# Side-chain variation in a minibinder against micrococcal nuclease

The binder covered a surface of micrococcal nuclease from Alphaproteobacteria made up of several β-strands and their neighbouring loops, where exposed aromatic side chains lay among charged ones. The 94-residue minibinder met this surface with its second and third helices and the loop between them.

Target sequence: MSNSRFVEAGTGSIDCVVDGDTFWLRGAKIRIADIDTPELSPPRCECERQNGMAATQRLLEILNPGPIVLKSTTRDEDRFGRKLRVVFRGDRSVGDVLVAEGLARKWEGSRRGWCD

Starting design: MTPNERKLLLADQLEAFIKREKGITNRQRYDMKMIVKGLRIFADPNDTADDAGPMRSDLFIAIRILKEQIDDPDLKALLDEIKEALTEFYIANQ

A model of the two together, with the target as the first chain:
Amino acid sequence: MSNSRFVEAGTGSIDCVVDGDTFWLRGAKIRIADIDTPELSPPRCECERQNGMAATQRLLEILNPGPIVLKSTTRDEDRFGRKLRVVFRGDRSVGDVLVAEGLARKWEGSRRGWCD
Amino acid sequence: MTPNERKLLLADQLEAFIKREKGITNRQRYDMKMIVKGLRIFADPNDTADDAGPMRSDLFIAIRILKEQIDDPDLKALLDEIKEALTEFYIANQ
């Protein structure tokens, strides 16, 4: 059970959100499985910037109020070494929440643009 | 030198820094290793790099944070070269 407050990535905090689909928890970098969120470094357009900032802020809001559960997928890590996890708040997948709110999309084997 | 050869050289240089440097944190080491893997994946002409898009933000954020946290001019210069090589990759493939 985390007592840490998540913050945006930067100096000082061990638990932080990198962007809308990636965060650090207790020394592990967690990639939320099977979703994609808009780019923030740098965004390709104003729409992508706004949606990416919203996704990052929304992930912070979801992770902070209480306990989350991480469940492994069939792959433990992507080939970049990030831990792949389905993340739950109670019975709800955090990834599914972000997709339902239009802040993430399901990853379908190729990247879809956010600037269309 | 080709762009792919440059990415491989930069990956080797960053990996060498990781192996010789004892004062970096586990998170810094993790991010540097992630960058090394990215450079090598993106340098492989037979790899479609289908997952390159989702990695863009994490790679460039990691470079920025490492430059802010580690006061080592040789590392900063290396990370600047890596940023240039990754930028060129993403422009050519996105």

All structures and outcomes reported here were computed rather than measured, and real binding may differ. Each trial was compared with the reference, the best design up to that point, which was initially the starting design. Mutated residues always belong to the binder, and their contact partners to the target.

## Lys37Arg

Lys37, in helix 2, lay against the target's Phe80. Its mutation to arginine was predicted to be neutral, and the reference was unchanged. Arginine kept the contact and added a hydrogen bond to the Phe80 backbone, which apparently contributed little.

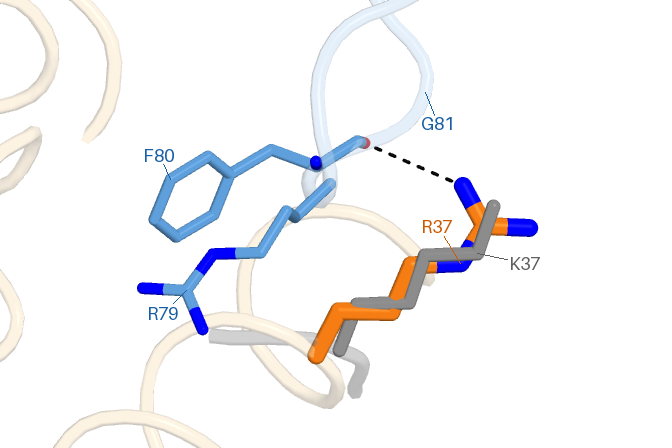
Lys37Arg, with the old side chain in gray, the new one in orange, and target residues Arg79, Phe80 and Gly81 in blue. Throughout, dashed lines are the polar contacts of just the one model drawn; some don't hold up in repeat predictions, and the text doesn't count them.

## Ser57Asn

In helix 3, Ser57 formed hydrogen bonds with Asp19 and, through its backbone, with Glu39. Asparagine was predicted to be tolerated but was not adopted. It preserved both bonds and added others to the backbone of Pro38 and Leu40. The cost of desolvating a larger polar group may have offset these additions.

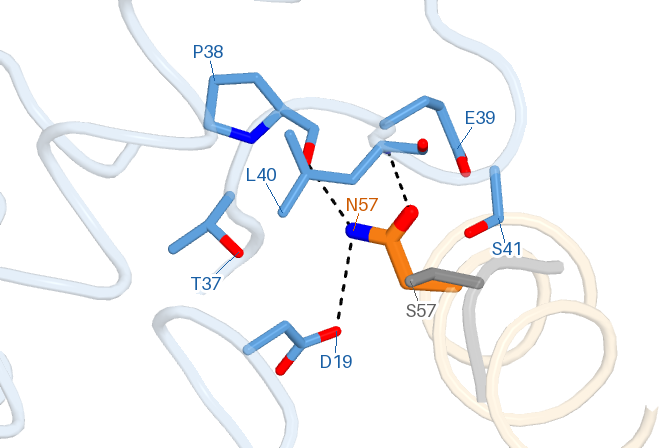
Ser57Asn among target residues Asp19, Pro38, Glu39 and Leu40.

## Asp58Leu

Asp58, also in helix 3, formed salt bridges with Lys29 and Arg82. Leucine here was predicted to be strongly deleterious and was rejected. The model could not place this binder reliably, plausibly because two positive target side chains had lost their shared counter-charge.

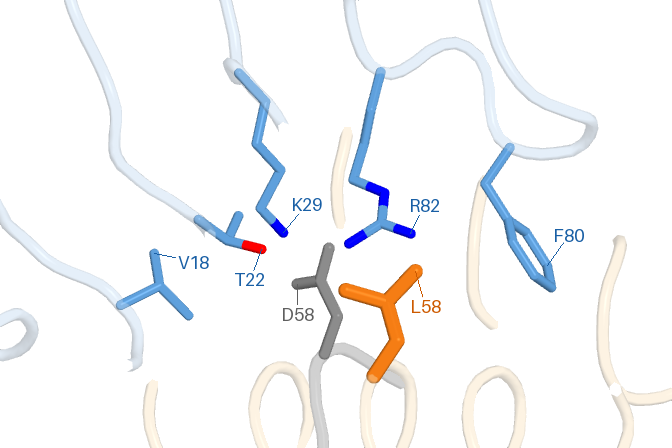
Asp58Leu with target residues Val18, Lys29, Phe80 and Arg82.

## Arg27Trp and Met55Phe

Arg27 in helix 2 touched Ile14 and Trp24 and hydrogen-bonded to the backbone of Ser13 and Ile14, while Met55 in helix 3 rested against Phe80 and Arg82. With tryptophan and phenylalanine in their respective places, the design was less likely to bind, by the model, and was set aside. No dependable structure of the complex emerged. Either ring might have crowded its site, but their effects could not be separated.

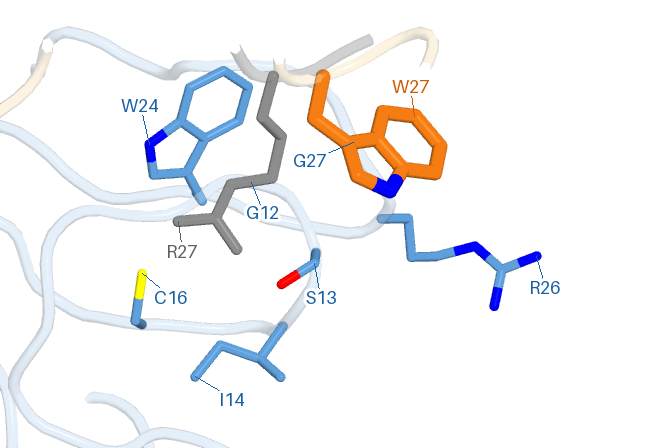
Arg27Trp beside target residues Ser13, Ile14 and Trp24.

## Phe42Ile

Phe42 in helix 2 contacted the target's Phe80. Mutation to isoleucine was predicted to be severely damaging, so phenylalanine stayed. The binding geometry became uncertain, suggesting that a shorter, branched side chain could not replace the contact between two aromatic residues.

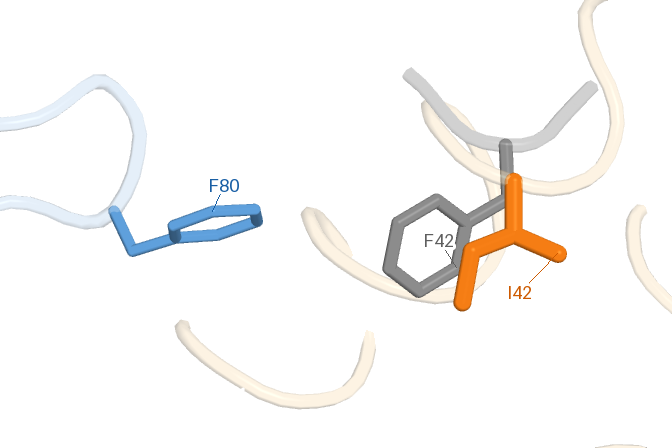
Phe42Ile next to the target's Phe80.

## Met55Val

This trial shortened Met55, which lay against Phe80 and Arg82, to valine. The mutation was predicted to be beneficial, and the variant became the reference. Valine touched the same residues, so the contacts alone did not explain the gain. A compact side chain may have given up less conformational freedom on binding than flexible methionine.

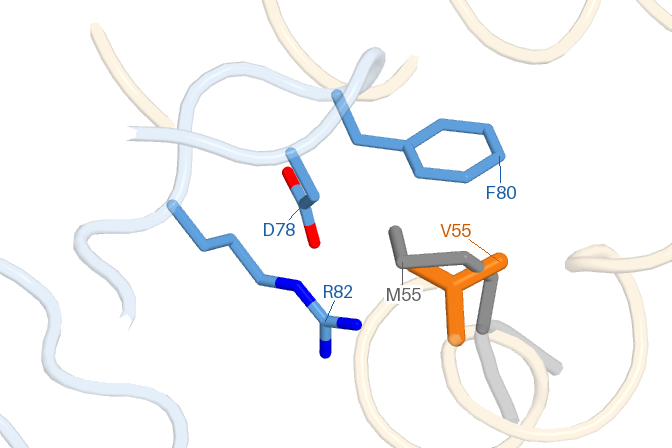
Met55Val with target residues Asp78, Phe80 and Arg82.

## Met34Gln

Met34 in helix 2 leaned on Arg82. Glutamine made the design far less likely to bind, by the model, and was discarded. The complex could not be modelled with confidence. Since the two side chains are similar in size, the loss probably reflected the need for a nonpolar surface against this arginine.

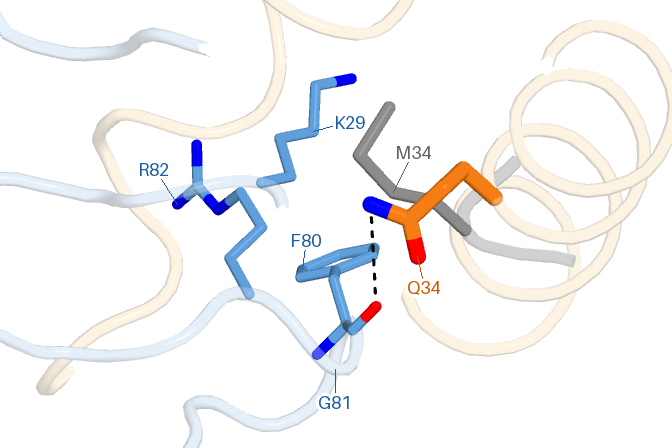
Met34Gln near target residues Lys29, Phe80 and Arg82.

## Arg27Lys and Tyr30Gln

Two helix 2 residues changed together, Arg27 to lysine and Tyr30 to glutamine. Arg27 had engaged Ser13, Ile14 and Trp24, while Tyr30 had touched Trp24 and Lys29 and hydrogen-bonded to the Gly81 backbone. The pair was predicted to be advantageous and was carried forward.

Lys27 retained the backbone hydrogen bonds to Ser13 and Ile14, and Gln30 bonded to the backbone of the target's Gly27. Both contacted Trp24, as the binder's Asp31 now did too. Smaller side chains may have let the helix settle around this tryptophan, although neither mutation could be credited alone.

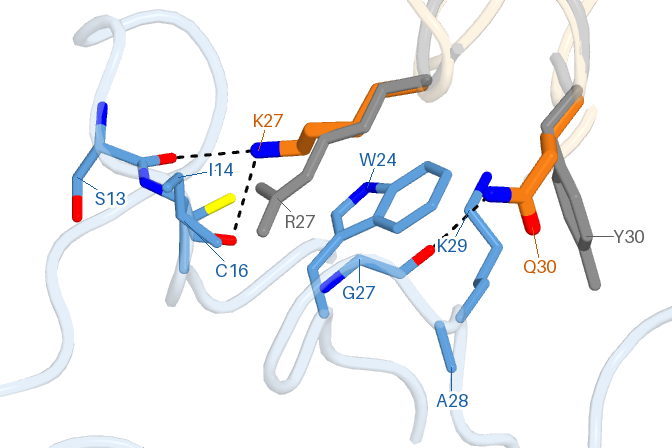
Arg27Lys and Tyr30Gln with target residues Ser13, Ile14, Trp24, Gly27 and Lys29.

## Phe60Leu

Phe60 in helix 3 covered Ser41. Leucine was predicted to be highly deleterious and was not retained. It still reached Ser41, but contacts shifted elsewhere. Asp51 lost Phe80, Val55 lost Arg82, and Ser57 exchanged its backbone hydrogen bond to Glu39 for simple contact, while Pro54 gained Arg111. The larger ring may therefore have helped to seat the whole helix.

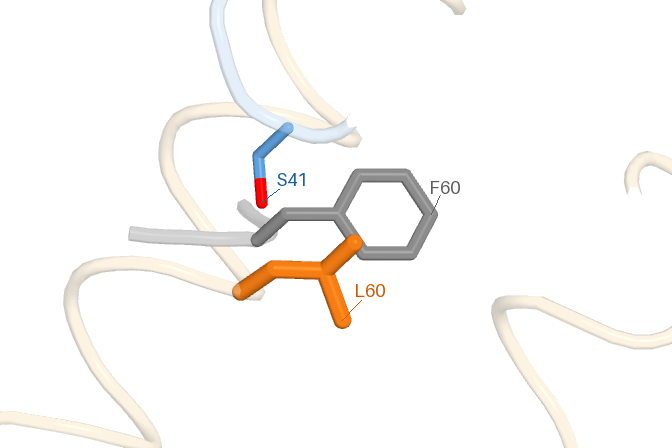
Phe60Leu beside the target's Ser41.

## Gly38Glu

Gly38 in helix 2 only grazed Phe80. Introducing glutamate was predicted to be very damaging, and the reference stood. The new side chain met Phe80, but Phe42 lost contact with that residue, as did Met34 with Arg82 and Asp31 with Trp24. A bulky, charged group seemed to have wedged into a closely fitted region.

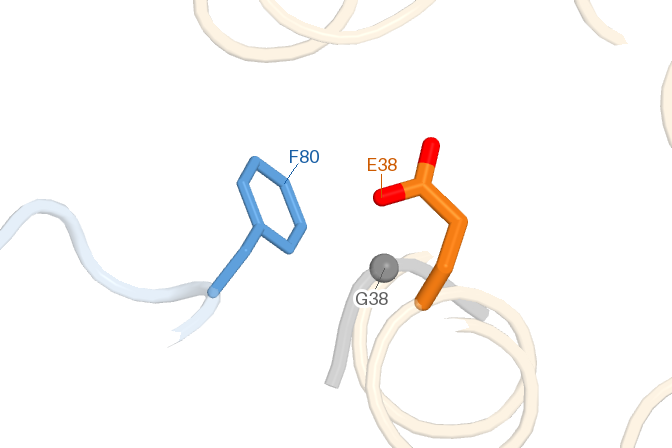
Gly38Glu next to the target's Phe80.

## Val55Ile

Val55, in contact with Phe80 and Arg82, was enlarged by one carbon to isoleucine. The change was predicted to be neutral, and valine remained. Isoleucine had the same partners, consistent with a site suited to either β-branched hydrophobic residue.

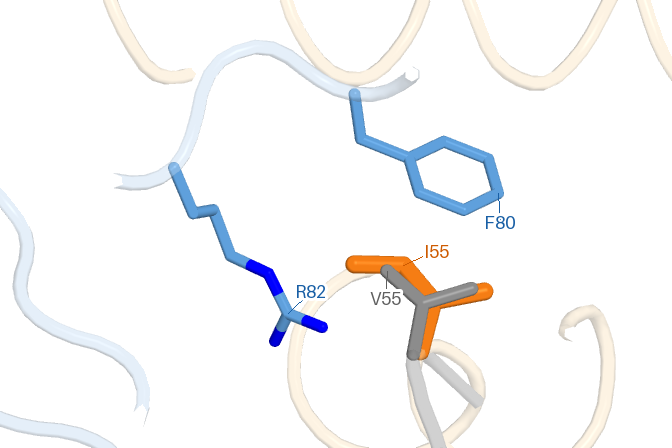
Val55Ile with target residues Phe80 and Arg82.

## Asp31Ser and Phe42Val

In helix 2, Asp31 touched Trp24 and formed a salt bridge with Lys29, while Phe42 met Phe80. Replacing them with serine and valine left the design much less likely to bind, by the model, and neither was kept. No reliable binding mode was found. The earlier Phe42Ile result suggested that losing the ring could have sufficed, leaving the importance of the salt bridge unresolved.

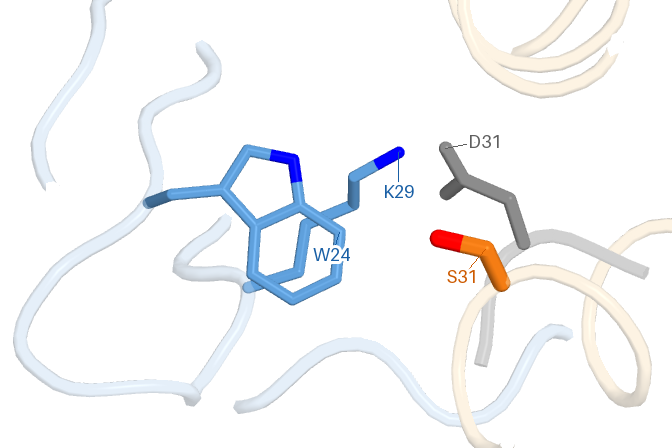
Asp31Ser near target residues Trp24 and Lys29.

## Gly38Ala and Ala49Glu

Gly38, at the edge of contact with Phe80, became alanine, and the loop residue Ala49, which just brushed Arg79, became glutamate. Together they were predicted to be tolerated, without displacing the reference. Each made fuller contact with its partner, although Glu49 formed no salt bridge. At position 38, a methyl group apparently fitted where glutamate had not.

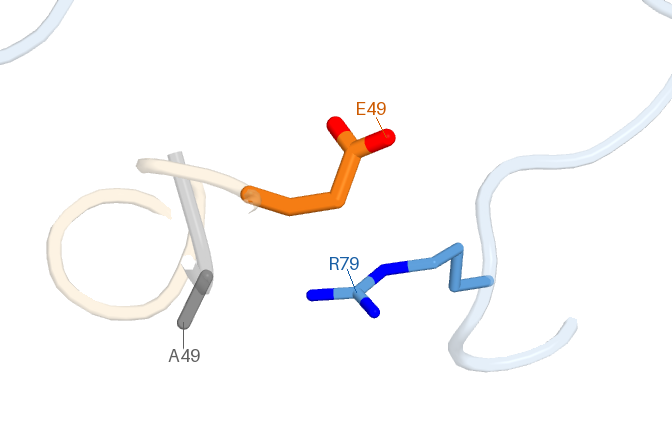
Ala49Glu beside the target's Arg79.

## Ile41Trp

Ile41 in helix 2 sat against Arg79 and Phe80. Tryptophan was predicted to be strongly deleterious and was rejected. The model gave no trustworthy arrangement of the two chains, perhaps because the indole was too large for the space beside this target loop.

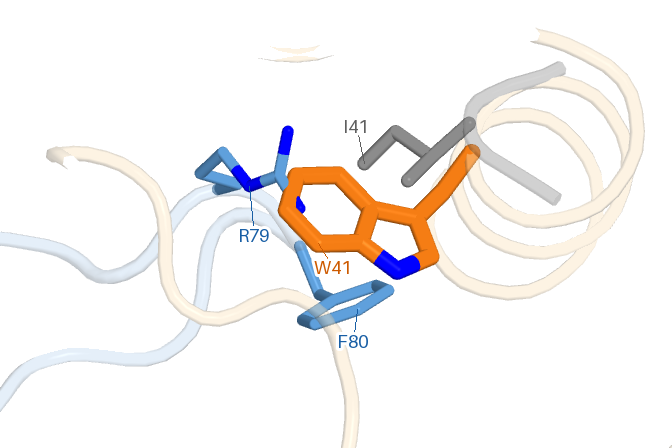
Ile41Trp laid onto the earlier design's pose, with target residues Arg79 and Phe80.

## Lys37Ile and Val55Met

Lys37, adjoining Phe80, became isoleucine, while Val55, adjoining Phe80 and Arg82, reverted to methionine. The combination was predicted to be damaging and was dropped. Both positions kept their partners, but Met34 moved from Arg82 to Phe80. Undoing Met55Val was a plausible cause, though a contribution from Ile37 could not be excluded.

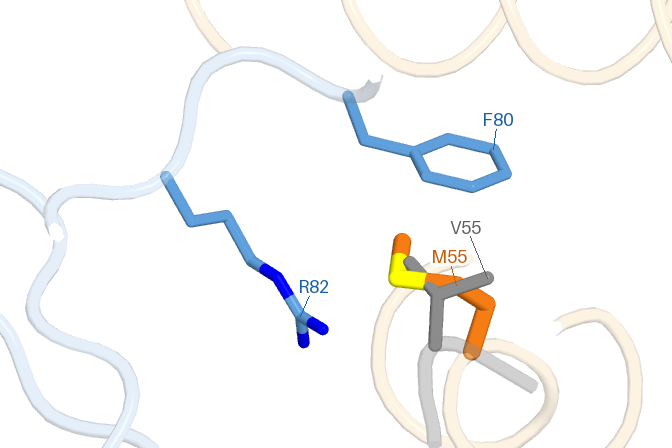
Val55Met with target residues Phe80 and Arg82.

## Lys37Gln

In this trial Lys37, still against Phe80, was mutated alone to glutamine. The design was about as likely to bind as the reference, by the model, and lysine was kept. Glutamine traded the Phe80 contact for a hydrogen bond to the Arg79 backbone, suggesting that the original contact was replaceable.

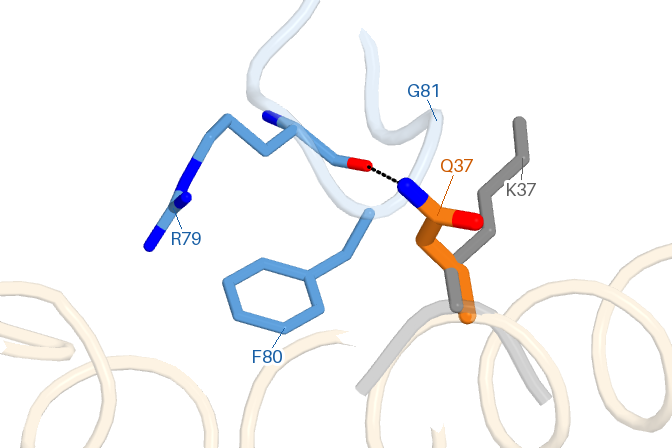
Lys37Gln near target residues Arg79, Phe80 and Gly81.

## Lys27Met

Lys27 touched Trp24 and hydrogen-bonded to the backbone of Ser13 and Ile14. Methionine was predicted to be beneficial and entered the reference. It gave up the hydrogen bonds and instead nestled against the target's Ser13, Ile14, Trp24 and Gly27. A flexible, nonpolar chain probably suited this patch because it could cover it without the cost of desolvating a charge.

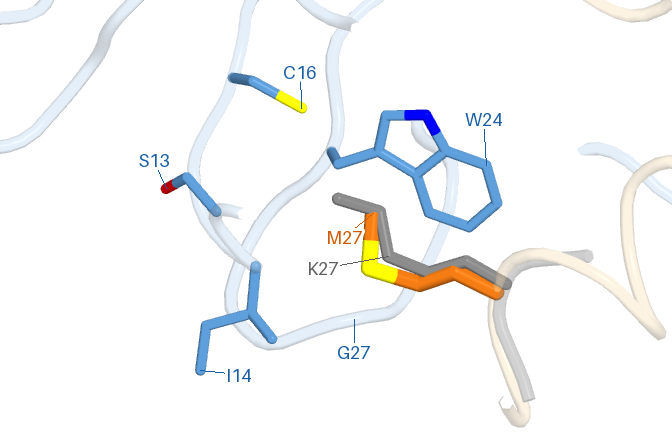
Lys27Met among target residues Ser13, Ile14, Trp24 and Gly27.

## Asp50Ala

The loop residue Asp50 made only glancing contact with Trp107 and Gly109. Alanine was predicted to be neutral and was not adopted. It remained equally peripheral, which probably explained why removing the charge mattered little.

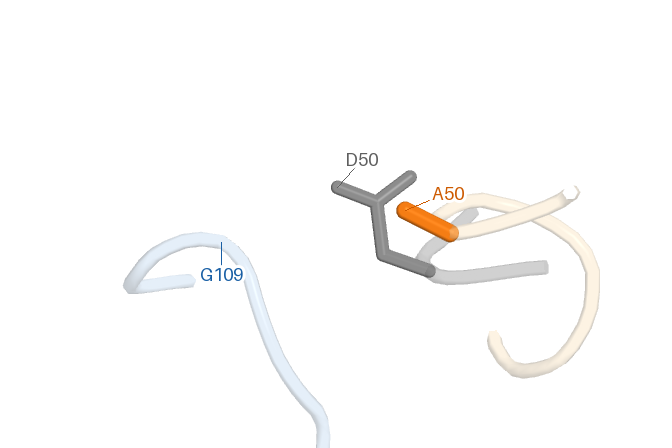
Asp50Ala near the target's Gly109.

## The final design and the preferences of the target

The best design overall carried Arg27Met, Tyr30Gln and Met55Val, and by the model it was far more likely to bind than the starting design. Its interface was predicted with confidence.

Final design: MTPNERKLLLADQLEAFIKREKGITNMQRQDMKMIVKGLRIFADPNDTADDAGPVRSDLFIAIRILKEQIDDPDLKALLDEIKEALTEFYIANQ

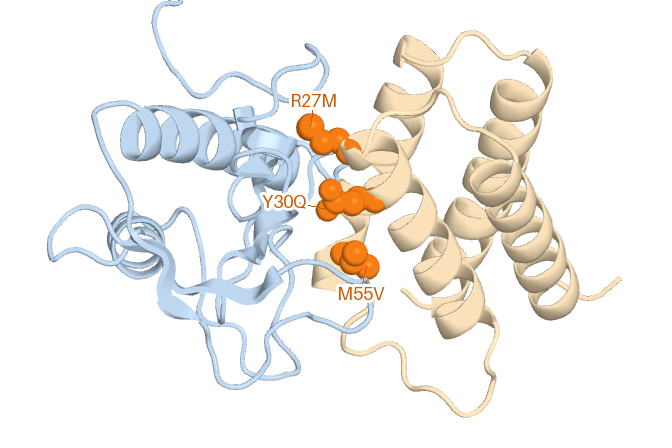
The whole final complex, with the target in pale blue, the binder in pale orange, and side chains that differ from the start as orange spheres.

The predictions favored a close hydrophobic fit around the target's Arg79, Phe80 and Arg82, supplied by methionine at binder position 34, isoleucine at 41, an aromatic ring at 42, and valine or isoleucine at 55. They also favored a carboxylate at 58 to pair with Lys29 and Arg82, and phenylalanine at 60 over Ser41. Around the target's Trp24, the preferred combination was flexible, nonpolar methionine at 27 with glutamine at 30.

The changes to avoid, according to the model, were shrinking the rings at 42 or 60, removing the charge at 58, making 34 polar, and placing large side chains at 38 or 41. Positions 37, 49, 50 and 57 allowed some variation, but extra hydrogen bonds at 37 and 57 brought no predicted gain in binding.